Side-chain swaps in a minibinder against a Peptoniphilus methyltransferase

An arginine projected from a helix of the target, the methylated-DNA--protein-cysteine methyltransferase of Peptoniphilus, offering a binder both a positive charge and a long flank to lean against. Nearby lay two methionines, a lysine and a glycine-rich loop.

Target sequence: MSNYDYLETTLGLMEIICEDESLIGLKLVSEKIHRECENKTSKKVKSQIKEYLNGSRKTFNIPIKLTGTDFQKKVYEETLKIPYGSTKTYGGIASSIGNPKSMRSVGMALGKNPIWIIIPCHRVIGKDKKLTGFAGGIDKKLSLLKLENPEIEIKE

Starting design, a helical minibinder of 63 residues: SEEEFASFPNPTPSDIEFMLRLRNQGEAEAFLSLSDLDDDPADKRFFANLAARAEEVFRRRQQ

In silico complex, binder last:
Amino acid sequence: MSNYDYLETTLGLMEIICEDESLIGLKLVSEKIHRECENKTSKKVKSQIKEYLNGSRKTFNIPIKLTGTDFQKKVYEETLKIPYGSTKTYGGIASSIGNPKSMRSVGMALGKNPIWIIIPCHRVIGKDKKLTGFAGGIDKKLSLLKLENPEIEIKE
Amino acid sequence: SEEEFASFPNPTPSDIEFMLRLRNQGEAEAFLSLSDLDDDPADKRFFANLAARAEEVFRRRQQ
């Protein structure tokens, strides 16, 4: 049974989707479509996202459940390994999952990230530090990268 | 095989809806620039096809 909750942030309104006390969705939305109902997990999400956005939290302690195809899950699992303040390239993710020719599919999987921020797709960038592809928008991707590493060099 | 490559999957309806959401957010061009990072002709064709199909759906919905 899916449970919906919401959090207002400086990045916008975030929808929190839980299933059986695991987080399955976290995304920006324009409005609250579903009846919100806080549970133990969504309460954790709200507090930890606030701490992350104010710079005091670098890692999350939230039970998550990955959804999507087996390939998408492999991409998200590898993306989850990228440390706070670090980055990887799309090609690097493709190589890590054992399919170095899968950059297109990696890009599509990251664009469809079901758990924004916590699966840190903003930490995946183009070669030569080029900023590309981000479902939340390039300005938000840059904001998250600079939050994590103020000295990061990014080419627009 | 060459026939398997010739039948390489086109963007799905889910891919198209995703691109339409990005278009509504003004982020489609930034995402499609992934094609510039990938030298594989099949991937470049996929991104070009994605852009074209999303534009076609967008245009039809304005009618």

That arginine, target R104, began in contact with binder F8, D43, F46 and F47. Throughout, residues numbered above 63 belong to the target and the rest to the binder. Each variant was made from the best design so far, called the template. All structures and effects on binding were predicted by computation, and none was measured.

1. The first variant was S14->R + F18->M + F47->T. F18 had rested on target M108, G111 and K112, and F47 on R104, while S14 grazed K112. Predicted affinity fell sharply, and the binder could not be placed with confidence. Losing two aromatic contacts at once was a plausible cause, perhaps compounded by a positive charge near K112.

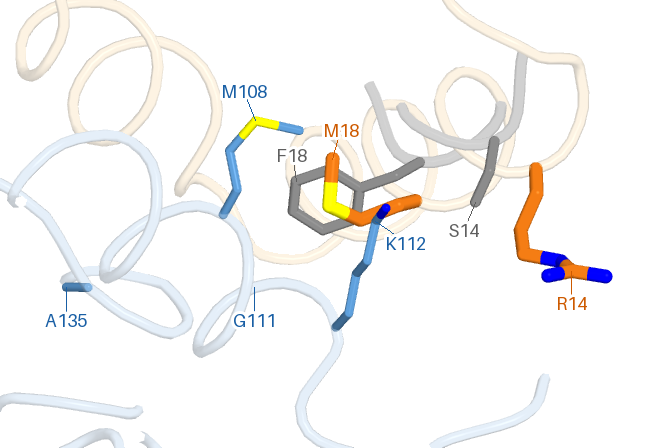
F18->M and S14->R near target M108, G111 and K112, with old side chains gray, new ones orange and target residues blue. Dashes in these pictures mark polar contacts in a single prediction; some don't hold up in repeat predictions, and the text doesn't count them.

2. F18->Y + F47->Q changed the same two rings, one beside target M108 and one beside R104. The pair probably impaired binding severely, according to the prediction, and no reliable pose emerged. Both swaps added polarity, which may have suited these close contacts poorly.

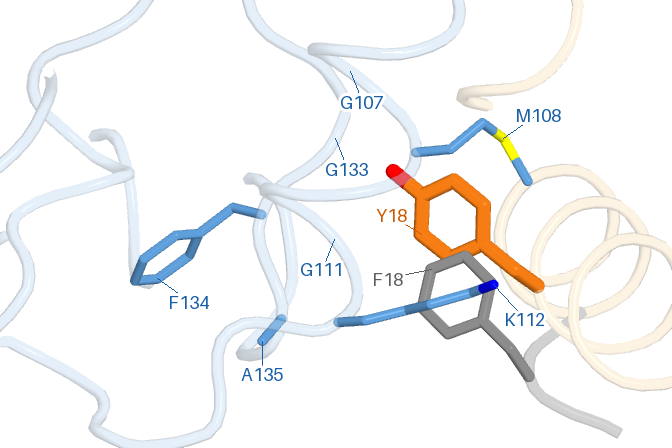
F18->Y beside target M108, G111 and K112.

3. F31->L + L37->F altered helix 3, where F31 covered target G107, M108 and G133, and L37 lightly met Y90, M103 and the loop. With these swaps came far looser predicted binding and no dependable pose. Glycines leave a flat surface that a ring may cover better than leucine, although extra bulk at 37 could also have been responsible.

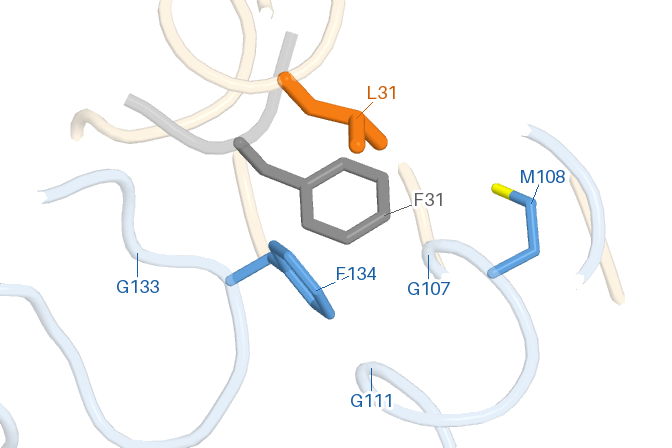
F31->L beside target G107, M108 and G133.

4. E27->Q + A30->Y faced the target's loop. E27 had touched G137, while A30 touched I138 and shared a backbone hydrogen bond with G133. Modelled binding far surpassed that of the start, and this variant became the template. In a shifted pose, Y30 hydrogen-bonded to the backbone of G107 and G111 and lay against G111, G133 and F134. S33 now bonded to G133, and Q27 only skimmed the loop. Tyrosine's reach toward exposed backbone offered a likely explanation, but neither swap was tested alone.

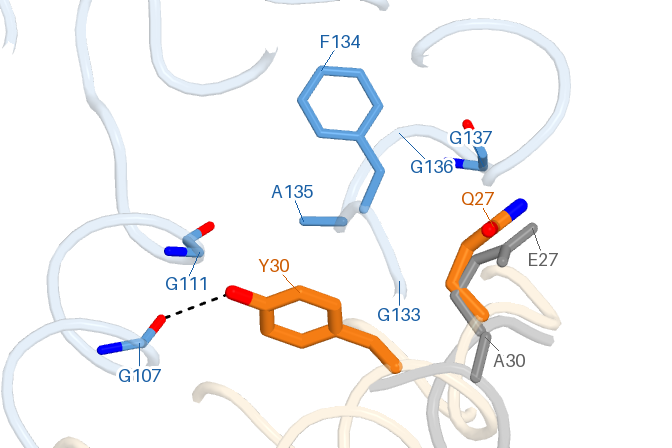
A30->Y and E27->Q near target G107, G111 and G133 to G137, with the old binder laid onto the new pose.

5. D15->L + L34->V + D38->A replaced an aspartate that touched target M108 and paired with K112, a leucine on G107 and M108, and an aspartate against M103. As a result, computed affinity decreased steeply, leaving no trustworthy pose. The loss of a salt bridge and the shorter reach of valine may both have contributed.

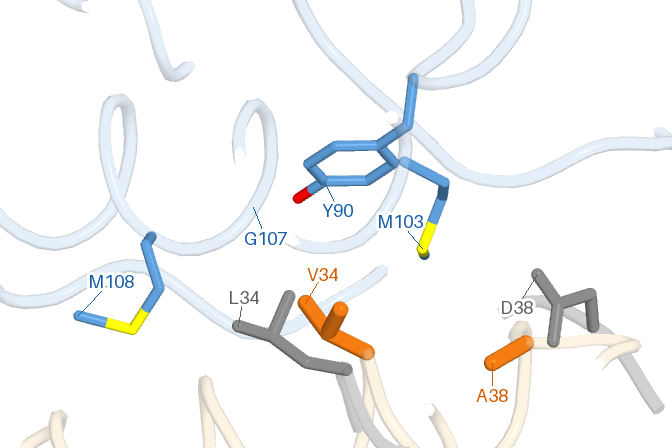
L34->V and D38->A beside target Y90, M103, G107 and M108.

6. F18->W + Q27->L + Y30->N changed the ring on target M108, the glutamine skimming the loop and the tyrosine bonded to G107 and G111. The predicted effect was much weaker binding. W18 kept the old partners and L27 met G136, but the pose moved, and N30 made only the contacts that alanine once had. Asparagine was presumably too short to stand in for tyrosine.

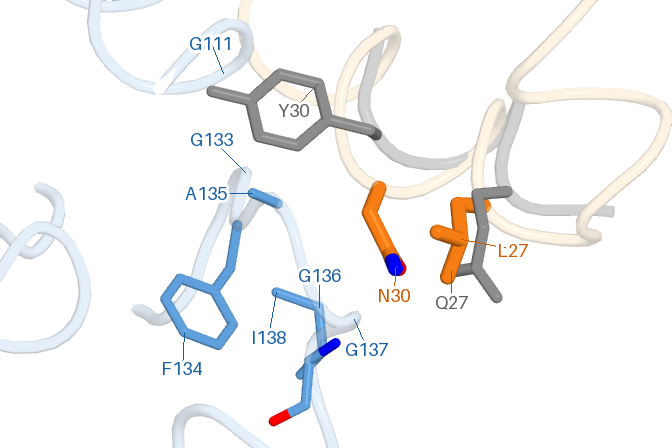
Y30->N and Q27->L near target G111 and G133 to I138.

7. S14->Q + F18->E + Q27->S involved a serine by then hydrogen-bonded to target K112, the ring on M108, G111 and K112, and the light loop contact. Predicted affinity weakened greatly. The binder shifted, E18 retained only K112, and neither Q14 nor S27 found a steady partner. A carboxylate was probably a poor cover for methionine and glycine.

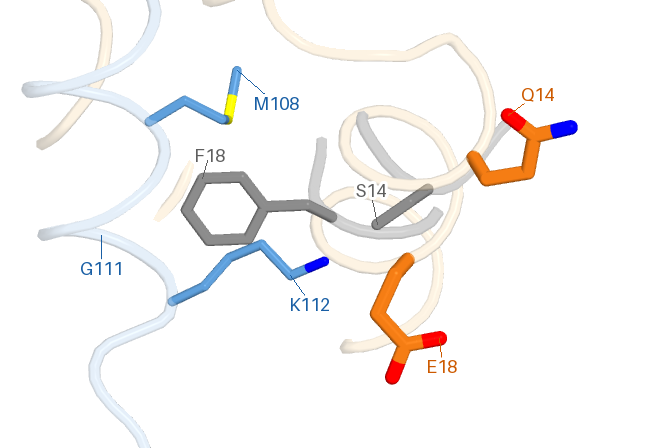
F18->E and S14->Q beside target M108, G111 and K112.

8. P9->A + Y30->A trimmed a loop proline that brushed target R104 and the tyrosine that reached G107 and G111. The swaps were predicted to impair binding. A9 had no lasting contact, and A30 only grazed G133, F134 and I138. The missing tyrosine seemed the likelier cause, though proline may also have stiffened its loop.

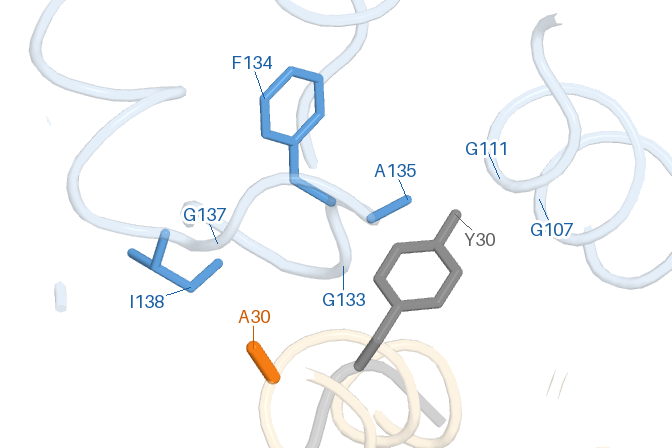
Y30->A near target G107, G111, G133 and F134.

9. Y30->A + L37->D removed the same tyrosine along with a leucine seated on target Y90 and M103. Once both were introduced, modelled binding loosened. D37 made no steady contact, and the binder slid so that its R21 bonded to the backbone of G111 and F134. Those bonds apparently did not make up for the lost ring and nonpolar contact.

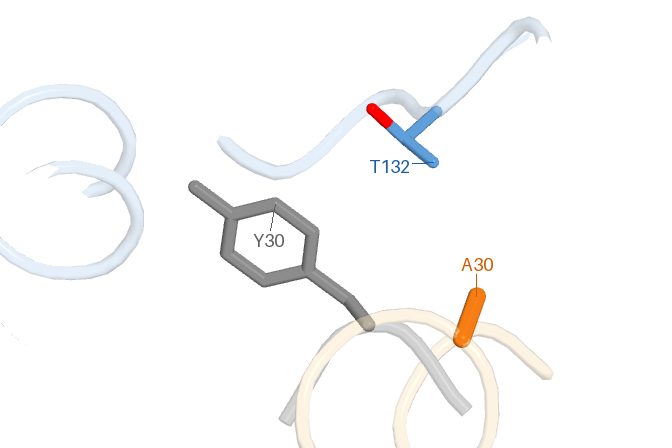
Y30->A near target T132, with the old binder laid onto the new pose.

10. Q27->S + L37->F shortened the residue skimming target F134 to G137 and enlarged the one on Y90 and M103. Predicted binding trailed far behind the template's, with no convincing pose. L37->F had also appeared in variant 3, suggesting limited room there, but Q27->S had likewise appeared in variant 7, so the cause stayed open.

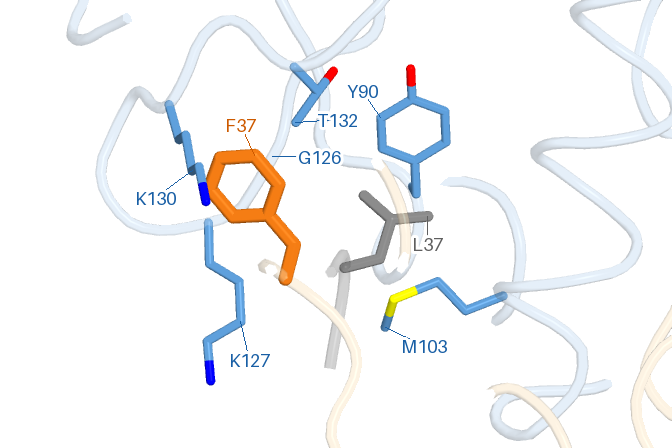
L37->F near target Y90, M103 and T132, with the variant laid onto the earlier design's pose.

11. Y30->A + S33->A + D43->E altered three polar links: Y30 to target G107 and G111, S33 to G133, and the salt bridge from D43 to R104. Computed affinity decreased as a result. In the shifted pose, both alanines made little or no contact, and E43 turned to S102 and S105. Keeping the charge had not kept the salt bridge, which suggested that length mattered too.

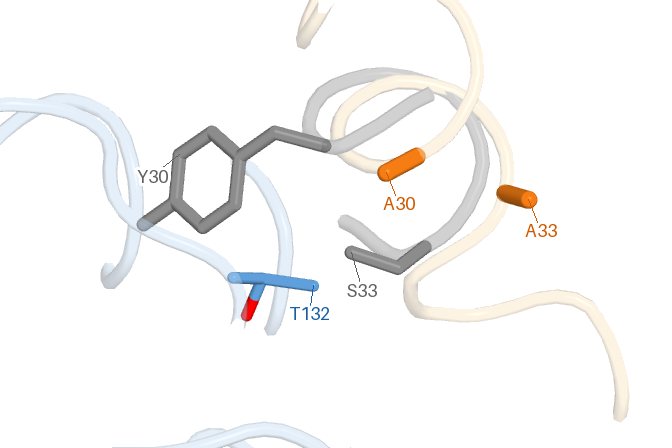
Y30->A and S33->A near target T132, with the old binder laid onto the new pose.

12. F5->Y + F8->S + S14->D replaced two phenylalanines that had no steady contact in the template and the serine bonded to target K112. The expected effect was stronger binding, and this variant became the template. The backbone of Y5, A6 and S8 now hydrogen-bonded to R104, Y5 lay on S105, E2 reached F71, and D14 formed a salt bridge with K112. Fuller engagement of the two basic residues plausibly outweighed the bonds to G107 and G111 that Y30 lost as the pose moved.

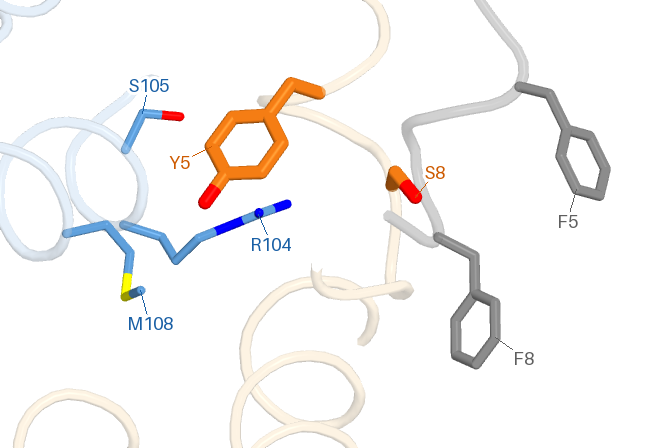
F5->Y and F8->S near target R104, S105 and M108, with the old binder laid onto the new pose.

13. A6->Y + D38->K changed an alanine whose backbone held target R104 and the aspartate against M103. Predicted affinity dropped heavily, and the binder's placement became uncertain. Tyrosine may have crowded the arginine, or lysine may have brought a like charge too near it.

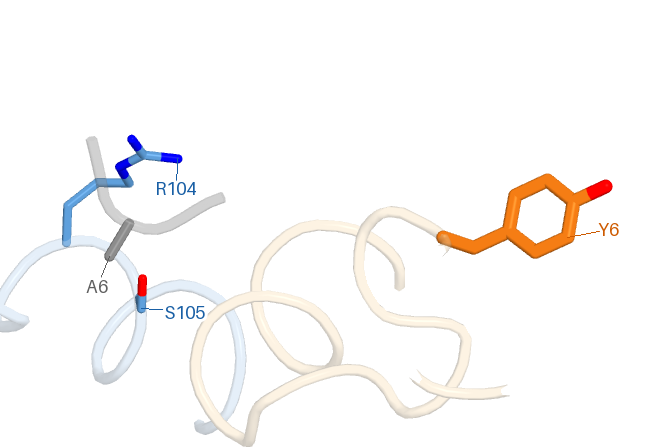
A6->Y near target R104 and S105, with the variant laid onto the earlier design's pose.

14. S8->A + F46->A concerned another backbone partner of target R104 and the helix 4 ring spanning R104 and M108. By the prediction, the pair badly impaired binding, and no pose was credible. Since alanine could in principle keep a backbone bond, removal of the ring was the stronger suspect.

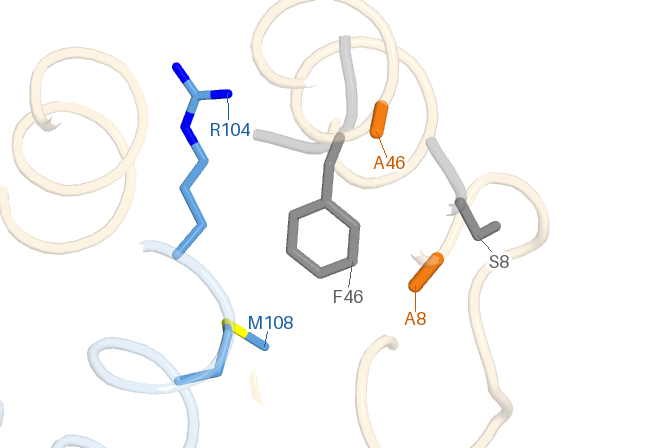
F46->A and S8->A beside target R104 and M108.

15. S33->P + L37->I changed two light contacts, the first with target T132 and G133, the second with M103, G126 and T132. Introducing them gave looser computed binding. I37 actually settled against Y90, M103 and R104, and P33 still grazed T132, so the contacts did not explain the result. Proline may have strained helix 3.

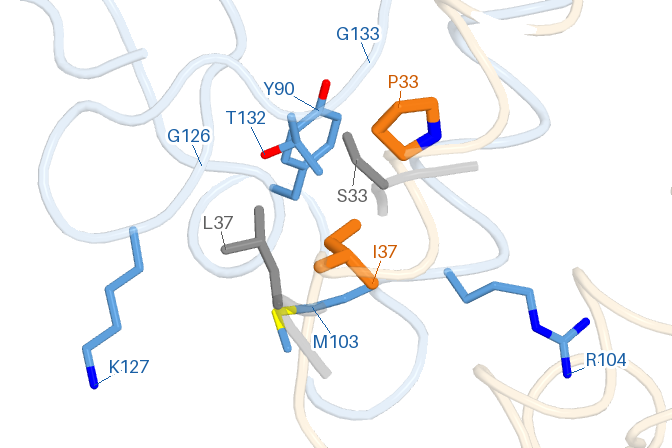
L37->I and S33->P near target Y90, M103, R104 and T132.

16. A6->S + S33->Y enlarged a backbone partner of target R104 and the serine near T132 and G133. Modelled binding trailed that of the template. Yet S6 kept its bond and added one to N99, Y33 lay on T132, G133 and I138, and Y30 regained its bonds to G107 and G111. Smaller contacts were lost elsewhere, but no clear reason emerged.

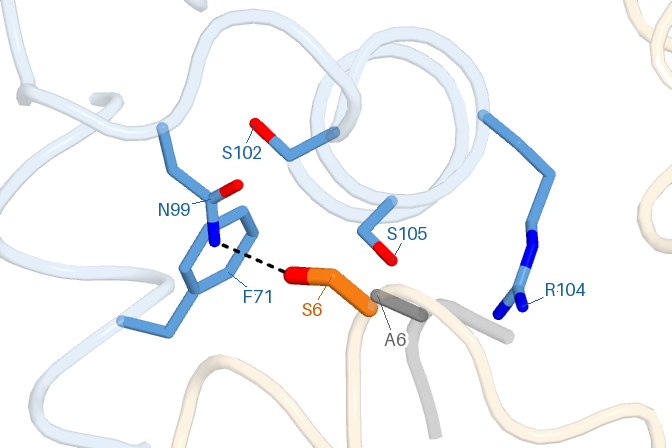
A6->S near target N99, S102 and R104.

17. L34->P + D38->H + F46->N replaced the leucine on target Y90, G107 and G133, the aspartate on M103, and the ring on R104 and M108. Predicted affinity consequently plunged, and no pose could be trusted. A proline within a helix and a small amide in place of a ring were each a plausible cause.

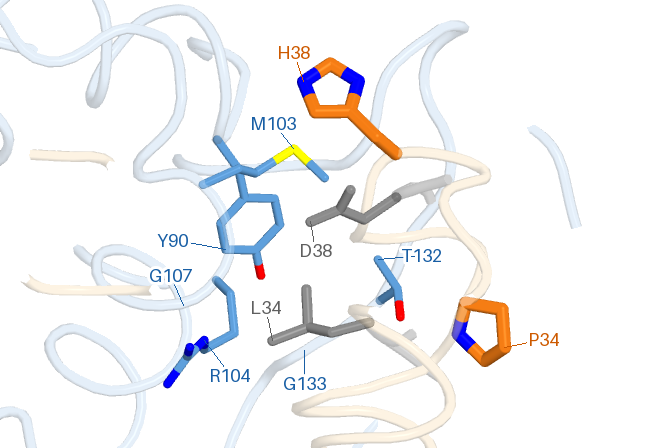
L34->P and D38->H near target Y90, M103 and G107, with the variant laid onto the earlier design's pose.

18. Q27->R + S33->Q faced the target's loop, where Q27 now lay along A135 to G137 and bonded to the backbone of G137, and S33 grazed T132 and G133. Expected binding was neither clearly stronger nor weaker, so the template stayed. R27 touched G136 and G137 without the hydrogen bond, and Q33 met T132. This edge seemed to tolerate flexible polar side chains.

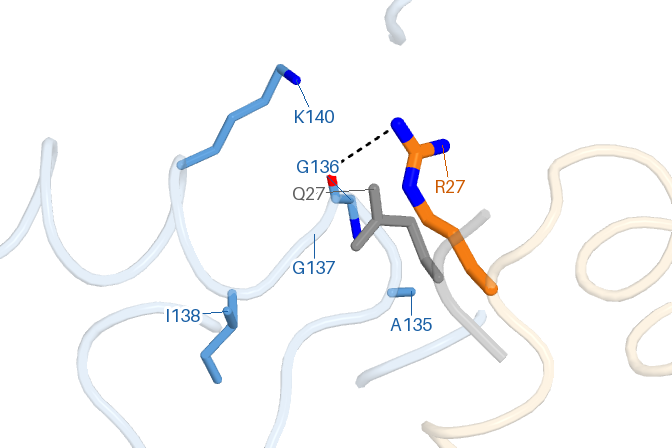
Q27->R beside target A135, G136 and G137.

19. Y30->A + D38->F changed the aspartate on target M103 and a tyrosine that, since variant 12, had lain along the loop, bonded to the backbone of L131 and T132. Predicted affinity improved, and both swaps were kept. F38 covered M103 and R104, while A30 recovered its backbone bond with G133. The new ring probably suited the methionine and the arginine's flank, and tyrosine may have mattered less in this pose than in the earlier one, though the two effects were not separated.

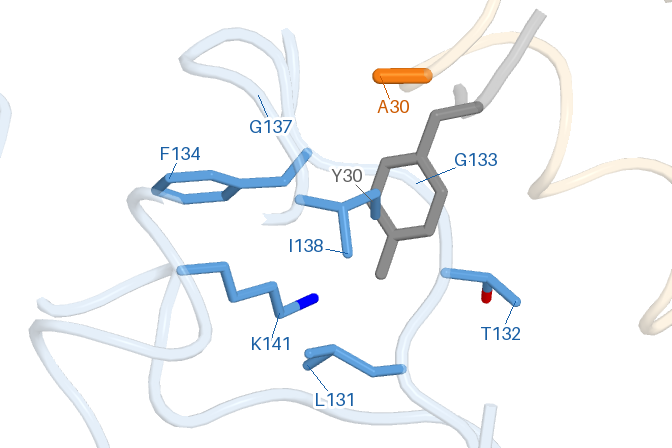
Y30->A near target L131, T132, G133 and F134.

Variant 19 was the best design overall, with a confidently modelled interface and far better predicted binding than the start. It carried F5->Y + F8->S + S14->D + E27->Q + D38->F, position 30 having returned to alanine.

Final sequence: SEEEYASSPNPTPDDIEFMLRLRNQGQAEAFLSLSDLFDDPADKRFFANLAARAEEVFRRRQQ

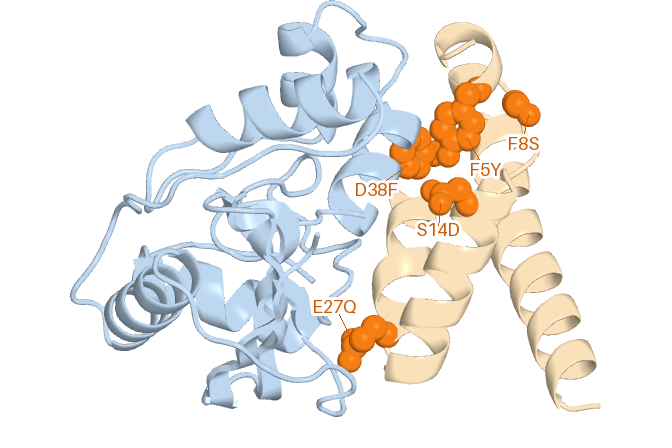
The whole final complex, with the target pale blue, the binder pale orange and side chains that differ from the start as orange spheres.

Because swaps always came in groups, the preferences of single positions remained inferences. The predictions favored a binder that surrounded target R104, with backbone hydrogen bonds from positions 5, 6 and 8, an aspartate at 43, and phenylalanines at 38, 46 and 47. They favored nonpolar cover over target G107, M108 and G111, supplied by F18, F31, L34, F46 and L50, together with aspartates at 14 and 15 facing K112 and a leucine at 37 against Y90 and M103.

Along the target's glycine-rich loop, the favored residues were ones that bonded to backbone: glutamine at 27, serine at 33 and, at 30, tyrosine in the earlier pose but alanine in the final one. The predictions disfavored variants that shrank the central rings or made them polar, put proline in helix 3, enlarged A6, or placed a ring or a charge at 37.